Researcher: An arginine on one of the target's strands sits beside a patch of aromatic side chains, with both CDR1 and CDR3 of our nanobody reaching it. The target is a nuclear transport factor 2 family protein from Flavobacterium.

Target sequence: MKIKTVCADKMILQSISESSVKGNKLSNESAAEFYKSIATIPSTMKFQEKILSYNIQIDGTMAHVWTPYEFYLNDKLSHTGVNTFTLFKEKDSWKIIYLIDTRRK

Starting nanobody: EVQLLESGGGLVQPGGSLRLSCAASGRTSSLYRTAWFRQAPGKERELVSEIWLDGTIRYADSVKGRFTISRDNSKNTLYLQMNSLKPEDTAVYYCNAKELGPFTVLRYWGQGTLVTVSS

This is the structural model for those sequences.
């Protein structure tokens, strides 16, 4: 099941990369940078995120969502991980204001 | 994480050839684009060539017809065959890779390998 959600104008995107050799790293990206990167991908390449489950907590106009995922490139498993989303309800719609994920082999 | 290690740089005379290698290790199945960049002294780092997961290849105008990018997926290795080398090709050459995720792109760089083209 796919949740239709809009991103906030200044949404924060982060990713965690763990290494026993180089130490853990936190990476940042703006939504604009991410869309720019996606726009350069050849149209013949296929990618897909598969959400395995949802754990949702809500307090008023705030929500937190925990989603284990699998990510596929050209129909082959690329990596797995977990997304965490923080959402804010603005008027009648929920907007993602913060996302951080992990990436596992 | 993904690690990139370049090799194959050295000193060569104008008109000569070199082949650079970049060995990738770690989560290499997540890489959707790999590339060679170079940086000459006092200049900004510039894209030399790139190869995408679907096989799409691009070259900077300055190297078209002289350089050939390729990869061997069984060895997780990216190559740059450099022919008809000119003094202007003198630079540190860097291997670069991009990893696509659901909402972010991670970028990886090697340490670089020096290529010197001089008499």
């Amino acid at each position: 099941m796919k949740i239709k959600t809009v991103c906030a104008d200044k949404m924060i995107l982060q990713s965690i990369s763990e290494s026993s050799v180089k130490g853990n790293k936190l990476s940042n990206e703006s939504a604009a940078e991410f869309y720019k990167s996606i726009a350069t991908i050849p149209s013949t390449m296929k990618f897909q995120e598969k959400i395995l489950s949802y754990n949702i907590q809500i307090d008023g106009t705030m929500a937190h969502v925990w989603t284990p995922y699998e990510f596929y490139l050209n129909d082959k498993l690329s990596h797995t991980g977990v997304n965490t989303f923080t959402l804010f309800k603005e008027k009648d719609s929920w907007k993602i204001i913060y996302l951080i994920d992990t990436r596992r082999k | 994480e993904v690690q990139l290690l370049e090799s194959g740089g050295g000193l060569v005379q104008p008109g000569g050839s070199l082949r650079l290698s970049c060995a990738a290790s770690g989560r290499t199945s997540s890489l959707y684009r790999t590339a060679w960049f170079r940086q000459a002294p006092g200049k900004e780092r510039e894209l030399v060539s790139e190869i995408w997961l679907d096989g799409t290849i691009r070259y900077a105008d300055s190297v078209k017809g002289r350089f050939t990018i390729s990869r061997d997926n069984s060895k997780n290795t990216l190559y740059l065959q450099m022919n008809s080398l000119k003094p202007e090709d003198t630079a540190v050459y860097y291997c670069n890779a991009k990893e696509l995720g659901p909402f972010t792109v991670l970028r990886y760089w090697g340490q670089g390998t020096l290529v010197t083209v001089s008499s």

Modeller: That is target R103, numbering sequentially along each chain, with no antibody scheme. Every structure and binding effect here is a computed judgement of a predicted interface, and none is measured.

Researcher: The first step makes P102→K, V105→P and Y108→H in the binder's CDR3. P102 rests against target E49, Y69 and F71, V105 touches F34 and S37 and bonds through its backbone to E29, and Y108 grazes S17. Would this beat the starting design?

Modeller: Probably not. It is predicted to fall far short, with no reliable pose. Proline lacks a backbone NH and lysine may suit the aromatic patch poorly, but the effects can't be separated.

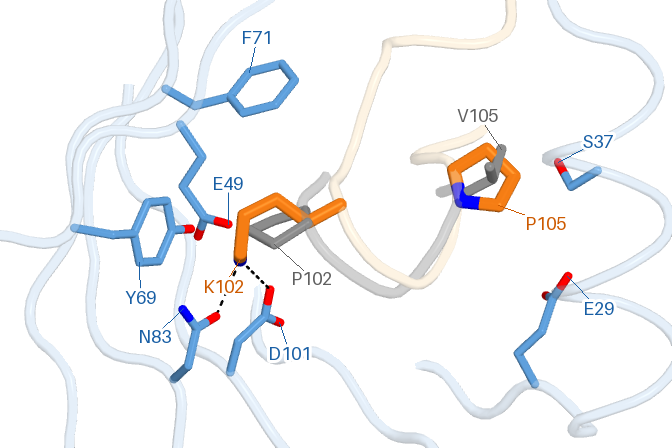
P102→K and V105→P near target E29, Y69 and F71, with old side chains gray, new ones orange and target residues blue. Here and below, any dashes link polar atoms that lie close in one sampled model; the text follows the consensus of the predictions, so the two can differ.

Researcher: Next come E99→D and T104→G. Binder E99 forms a salt bridge with target R103, while T104 hydrogen-bonds to that arginine and touches L13. Which design binds more strongly?

Modeller: The working design, by a wide predicted margin. The variant has no dependable pose. Shortening both side chains may weaken the grip on target R103.

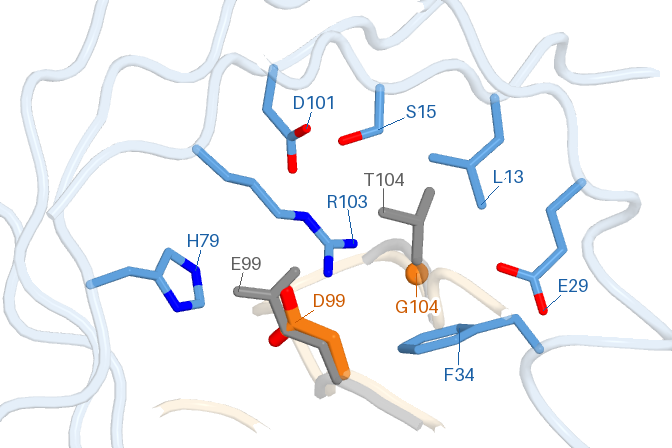
T104→G and E99→D near target L13 and R103.

Researcher: Binder L100 lies against target I41, F47 and F71. Does L100→Y lose or gain affinity?

Modeller: Neither, in the prediction. Tyrosine keeps I41 and F47, leaves F71, reaches I38 and bonds to the backbone of S37, apparently an even trade.

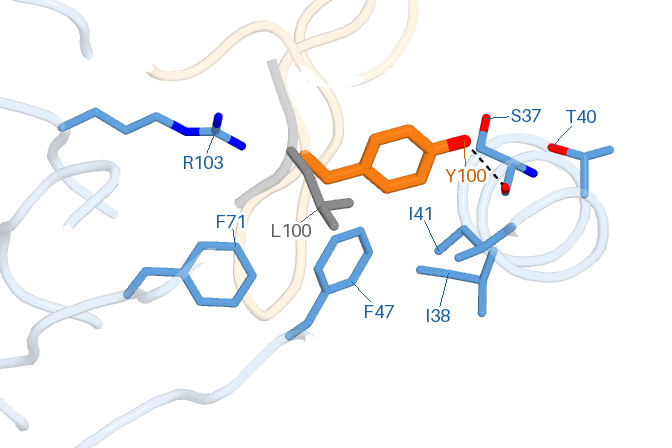
L100→Y among target S37, I38, I41 and F47.

Researcher: In CDR2, W52 covers target T40, I41 and P42. Does W52→F hold on as well?

Modeller: Just as well, as modelled. Phenylalanine exchanges I41 for M45, so a smaller ring seems sufficient for this largely nonpolar surface.

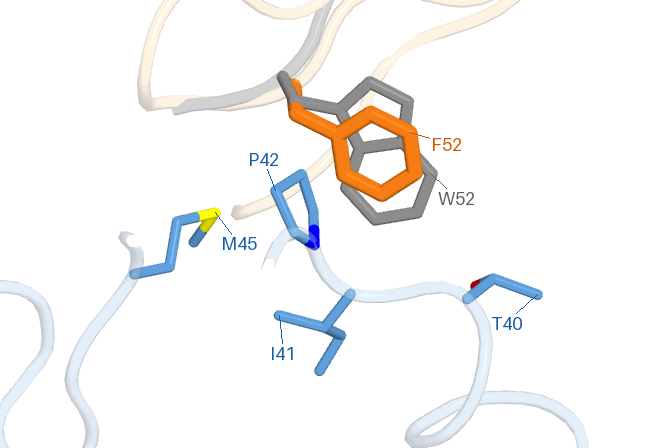
W52→F beside target T40, I41, P42 and M45.

Researcher: Take G26→K, T104→V and L106→Y. Binder G26 brushes target K105, T104 bonds to target R103, and L106 leans on that arginine. Upgrade or downgrade?

Modeller: A large predicted downgrade, with no trustworthy pose. Valine lacks threonine's hydroxyl, which may matter, though either other substitution could be responsible.

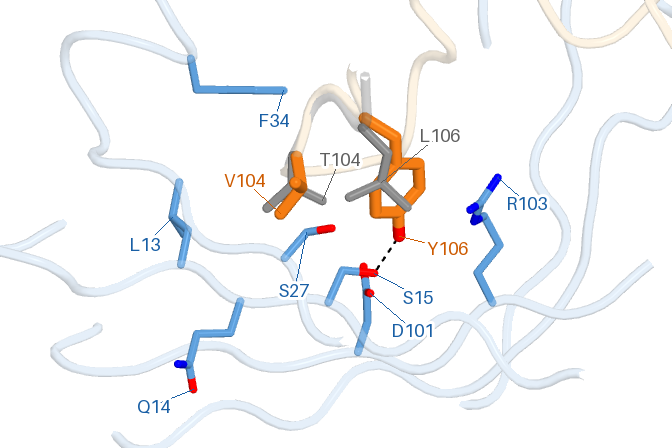
T104→V and L106→Y near target L13, S15 and R103.

Researcher: Now S29→P, R58→G and L106→R. Binder S29 bonds to the backbone of target S78, R58 has no stable partner, and L106 touches target R103. Tighter, looser or the same?

Modeller: Computed to be the same. Proline gives up the S78 bond, while the new arginine bonds to target S15, S17 and the I16 backbone. Those gains may be offset by its closeness to the positive charge of target R103.

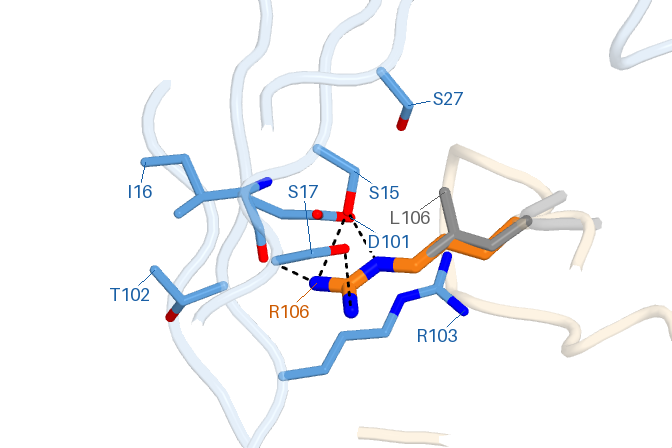
L106→R near target S15, I16, S17 and R103.

Researcher: Consider L53→M, L100→I and F103→I. Binder L53 touches target M45 and L73, L100 meets I41, F47 and F71, and F103 sits against F85 and L99. Would this variant come out ahead?

Modeller: Probably not. It is expected to be much weaker and finds no convincing pose. All three stay hydrophobic, which suggests that shape matters too.

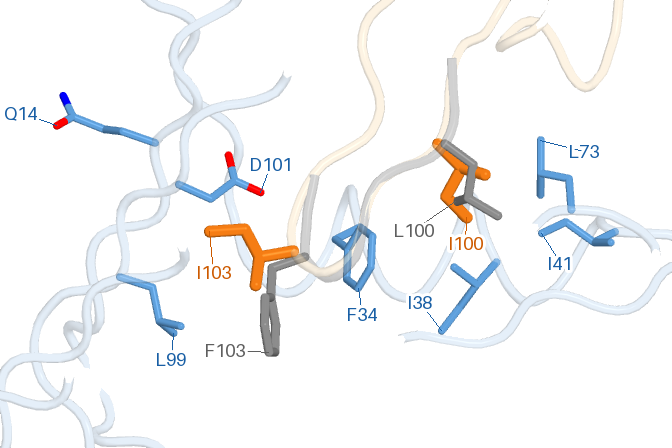
F103→I and L100→I near target F34, I41 and L99.

Researcher: How do W52→F, L100→M and F103→Y rank together? Binder W52 covers the surface around target P42, L100 meets I41, F47 and F71, and F103 meets F85 and L99.

Modeller: The variant is predicted to be stronger and becomes the working design. Methionine adds target F34, and tyrosine keeps F85 and L99 while hydrogen-bonding to E49. W52→F was neutral alone, so the CDR3 pair is the likelier source, perhaps by filling the site better and satisfying a polar group.

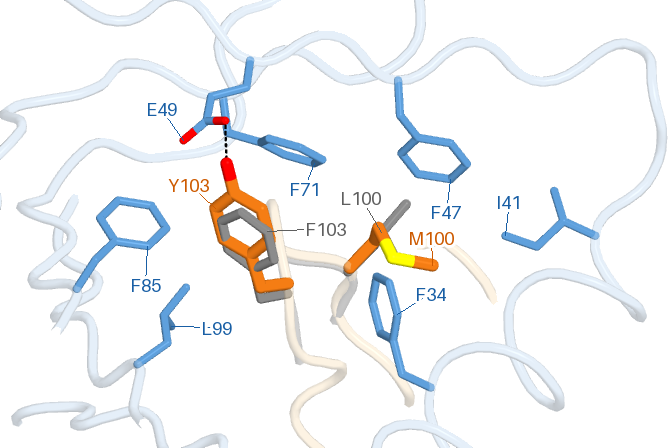
F103→Y and L100→M among target F34, F47, E49 and F85.

Researcher: Binder G101 only skims target F34, F71, H79 and R103. Does G101→R gain or lose affinity?

Modeller: It gains predicted affinity and is carried forward. The arginine forms a salt bridge with target D101, bonds to the I16 backbone and lies along H79 and R103. It probably uses space that glycine leaves empty while pairing with the acid.

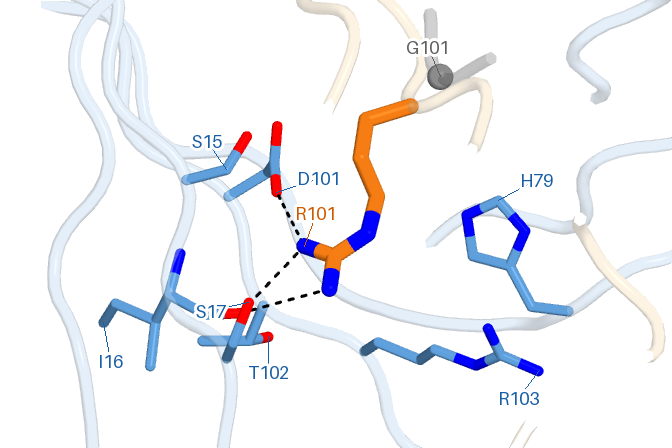
G101→R near target I16, H79, D101 and R103.

Researcher: Next are F52→L, D54→I and L106→Y. Binder F52 and D54 both touch target P42 and M45, D54 also bonds to T44, and L106 now touches S15. Does the variant hold on as well?

Modeller: No, far less well in the prediction, and its pose is uncertain. Losing the ring or the T44 bond could hurt. L106→Y appears in an earlier large drop too, but never alone.

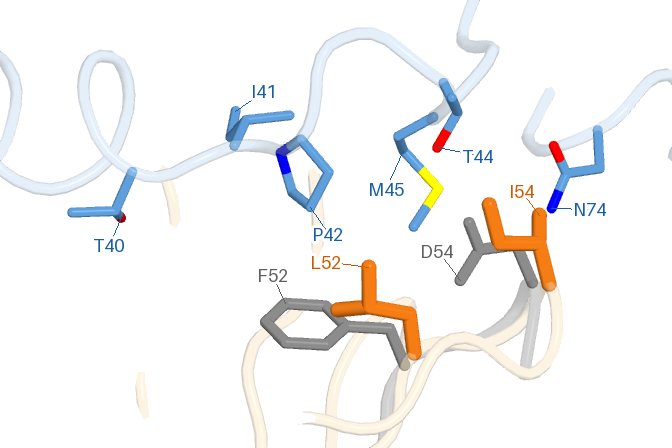
D54→I and F52→L near target P42, T44 and M45.

Researcher: In CDR1, S30 now bonds to target R103, while binder Y103 bonds to E49. Is S30→R with Y103→F an upgrade or a downgrade?

Modeller: A predicted sideways move. R30 bonds to the backbone of target S78 and lies against R103. Phenylalanine loses the E49 bond but touches L13. A gain and a loss may be cancelling.

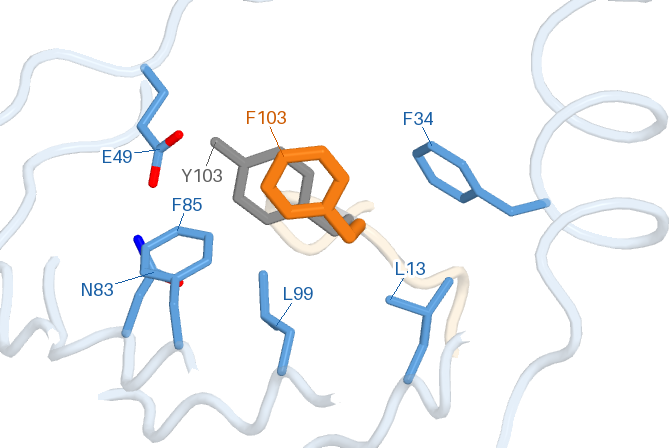
Y103→F near target L13, E49, F85 and L99.

Researcher: What is the verdict on S30→R with L106→T? Binder S30 bonds to target R103, and L106 rests on S15.

Modeller: Tighter, as computed, so both enter the working design. R30 bonds to the backbones of target S78 and R104, while threonine only grazes S15 and S17. Those bonds may outweigh repulsion from target R103, although neither substitution is tested alone.

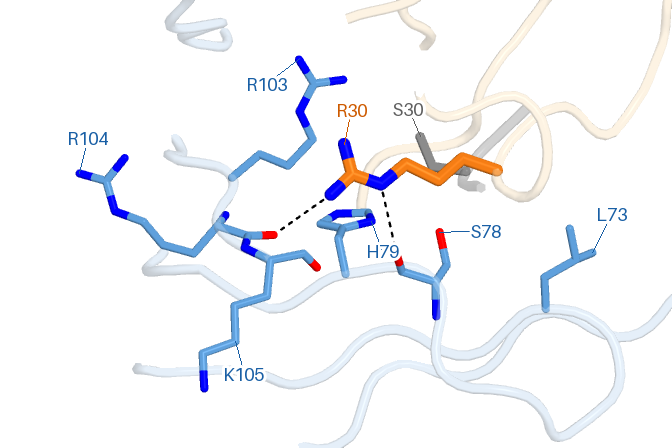
S30→R near target S78, R103 and R104.

Researcher: Binder R101 pairs with target D101 and bonds to I16 and S17. Would R101→G beat the working design?

Modeller: Probably not. It is predicted to fall short. Glycine loses those links, and new bonds from binder T104 and T106 to target R103 apparently don't compensate. This reversal supports a contribution from the arginine itself.

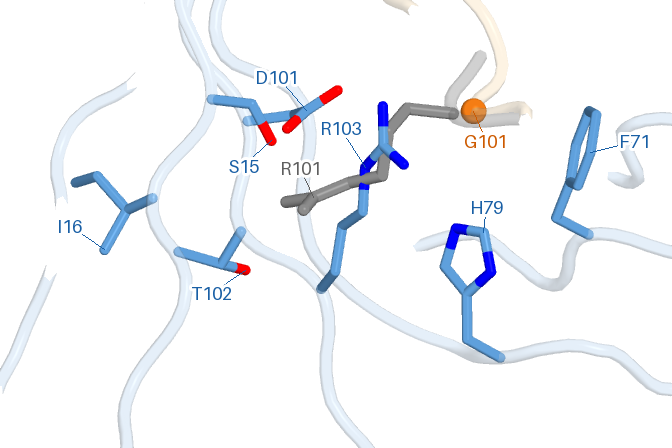
R101→G near target I16, H79 and D101.

Researcher: Rank R101→Y with T104→W against the working design. Binder R101 has its salt bridge to target D101, and T104 now touches L13 and E29.

Modeller: The working design is predicted to bind much more strongly. Tyrosine touches target H79 and R103 without the salt bridge, and tryptophan spreads to S15, S27 and N28. The extra surface seemingly can't replace the polar links, and the bulk may itself be costly.

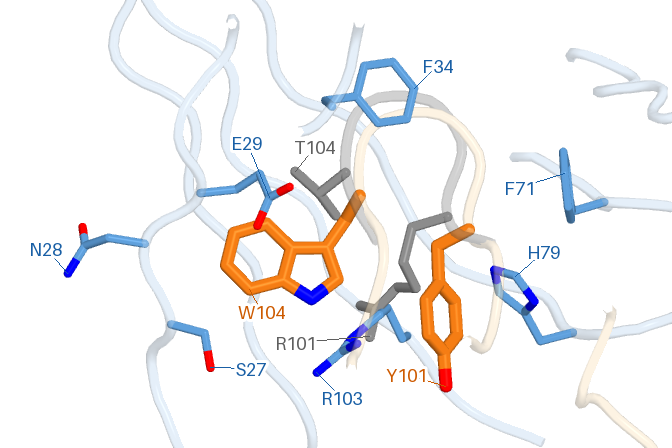
R101→Y and T104→W near target S27, N28, H79 and R103.

Researcher: Binder K98 hydrogen-bonds to target S37. Does K98→R lose or gain affinity?

Modeller: Neither is expected. Arginine merely brushes S37 and T40, suggesting that the lysine's bond contributes little.

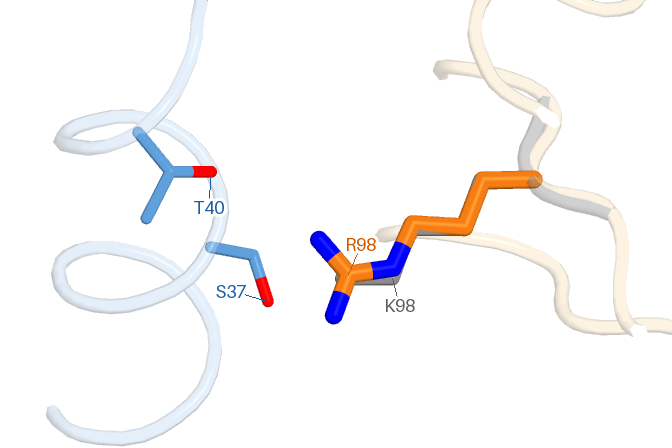
K98→R beside target S37 and T40.

Researcher: Now T56→V, P102→L and Y103→W. Binder T56 touches target P42, P102 meets E49, Y69 and F71, and Y103 bonds to E49 beside F85 and L99. Does this hold on as well?

Modeller: No, the modelled hold is much poorer. Valine and leucine keep the same partners, while tryptophan adds target L13 and loses the E49 bond. Phenylalanine lost that bond without such a drop, so the contacts don't fully explain it. Ring size or the loss of proline's rigidity may contribute.

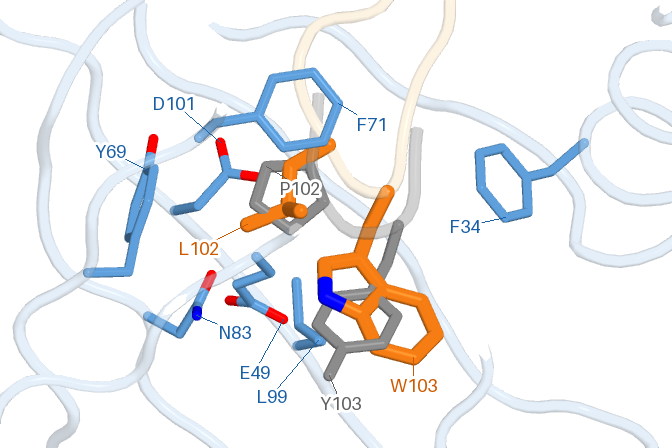
Y103→W and P102→L near target E49, Y69, F71 and L99.

Researcher: In CDR1, Y32 lies against target I41, M45, F47 and L73. Is Y32→R an upgrade or a downgrade?

Modeller: A large predicted downgrade from a single substitution, leaving no credible pose. A flexible, charged side chain probably can't replace a ring on this hydrophobic patch.

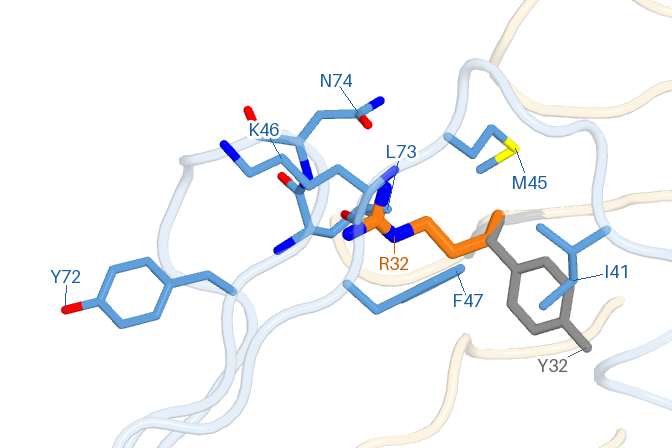
Y32→R, laid onto the earlier design's pose, near target I41, M45, F47 and L73.

Researcher: Give a verdict on L31→A, Y103→K and Y108→F. Binder L31 grazes target L73, Y103 bonds to E49 beside F85 and L99, and Y108 now bonds to target R103.

Modeller: Much looser, by prediction. Lysine touches target L13 and L99 but leaves F85 and forms no salt bridge with E49. The other two have no stable partners. A charge in that nonpolar pocket is a plausible cause, though it isn't isolated.

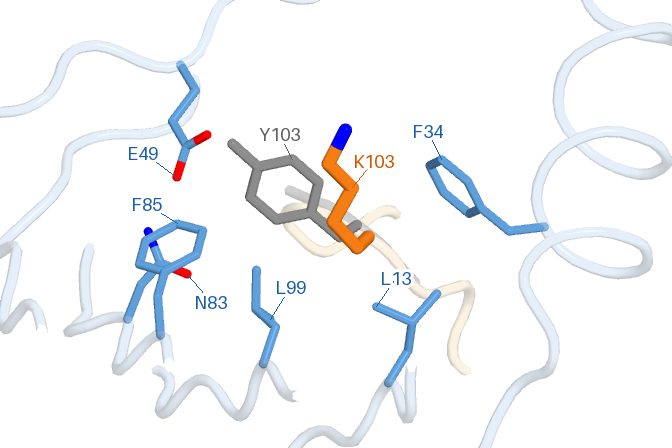
Y103→K near target L13, E49, F85 and L99.

Researcher: Binder S29 now just brushes target L73, and P102 meets E49, Y69 and F71. Would S29→M with P102→W beat the working design?

Modeller: Probably not. It is predicted to fall far short and has no settled pose. Every variant replacing P102 fares badly, always with other substitutions, so proline's compact, rigid shape may be important.

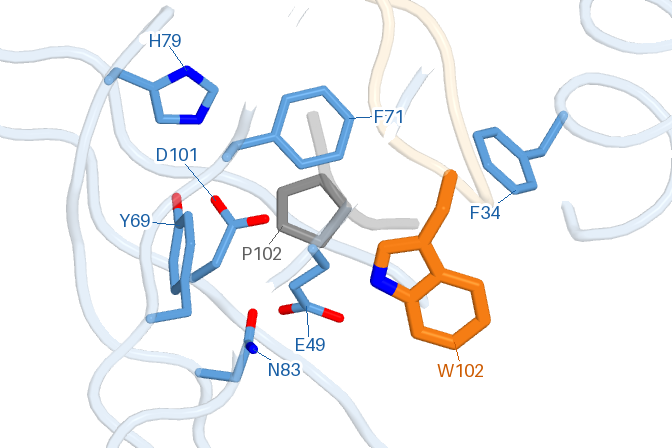
P102→W, laid onto the earlier design's pose, near target E49, Y69 and F71.

Researcher: Which design is best overall?

Modeller: The one carrying S30→R, W52→F, L100→M, G101→R, F103→Y and L106→T. It is predicted to bind far better than the start, with a confidently modelled interface.

Its sequence is: EVQLLESGGGLVQPGGSLRLSCAASGRTSRLYRTAWFRQAPGKERELVSEIFLDGTIRYADSVKGRFTISRDNSKNTLYLQMNSLKPEDTAVYYCNAKEMRPYTVTRYWGQGTLVTVSS

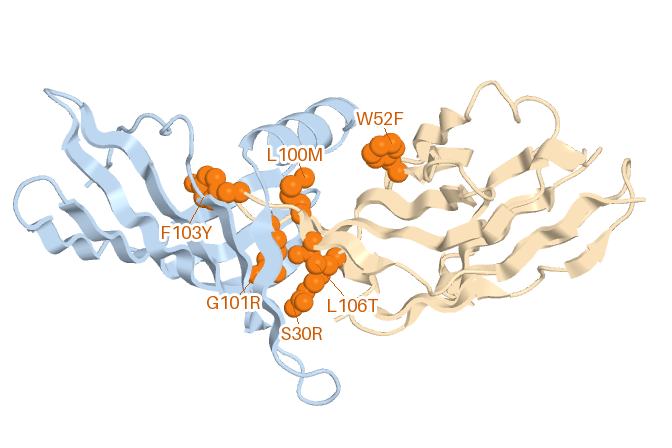
The final complex, with the target pale blue, the binder pale orange and side chains that differ from the start as orange spheres.

Researcher: What does this target want from a binder?

Modeller: The predictions favor a CDR3 that combines close nonpolar fit with well-placed polar groups. That means methionine at binder position 100 against target F34, F47 and F71, proline at 102 against Y69 and F71, and tyrosine at 103 reaching E49 beside F85 and L99. Arginine at binder 101 pairs with target D101, and binder E99 pairs with target R103.

Elsewhere they favor tyrosine at binder 32 on the hydrophobic patch, an aromatic ring at 52 over target P42, and probably arginine at 30 bonding to the target's backbone. The best-supported choices are Y32 and R101, since single substitutions test both.

The predictions argue against putting arginine at binder 32 or glycine at 101. More tentatively, because these come with other substitutions, they disfavor replacing P102 or T104, shortening E99, putting tyrosine at 106, or putting isoleucine, lysine or tryptophan at 103.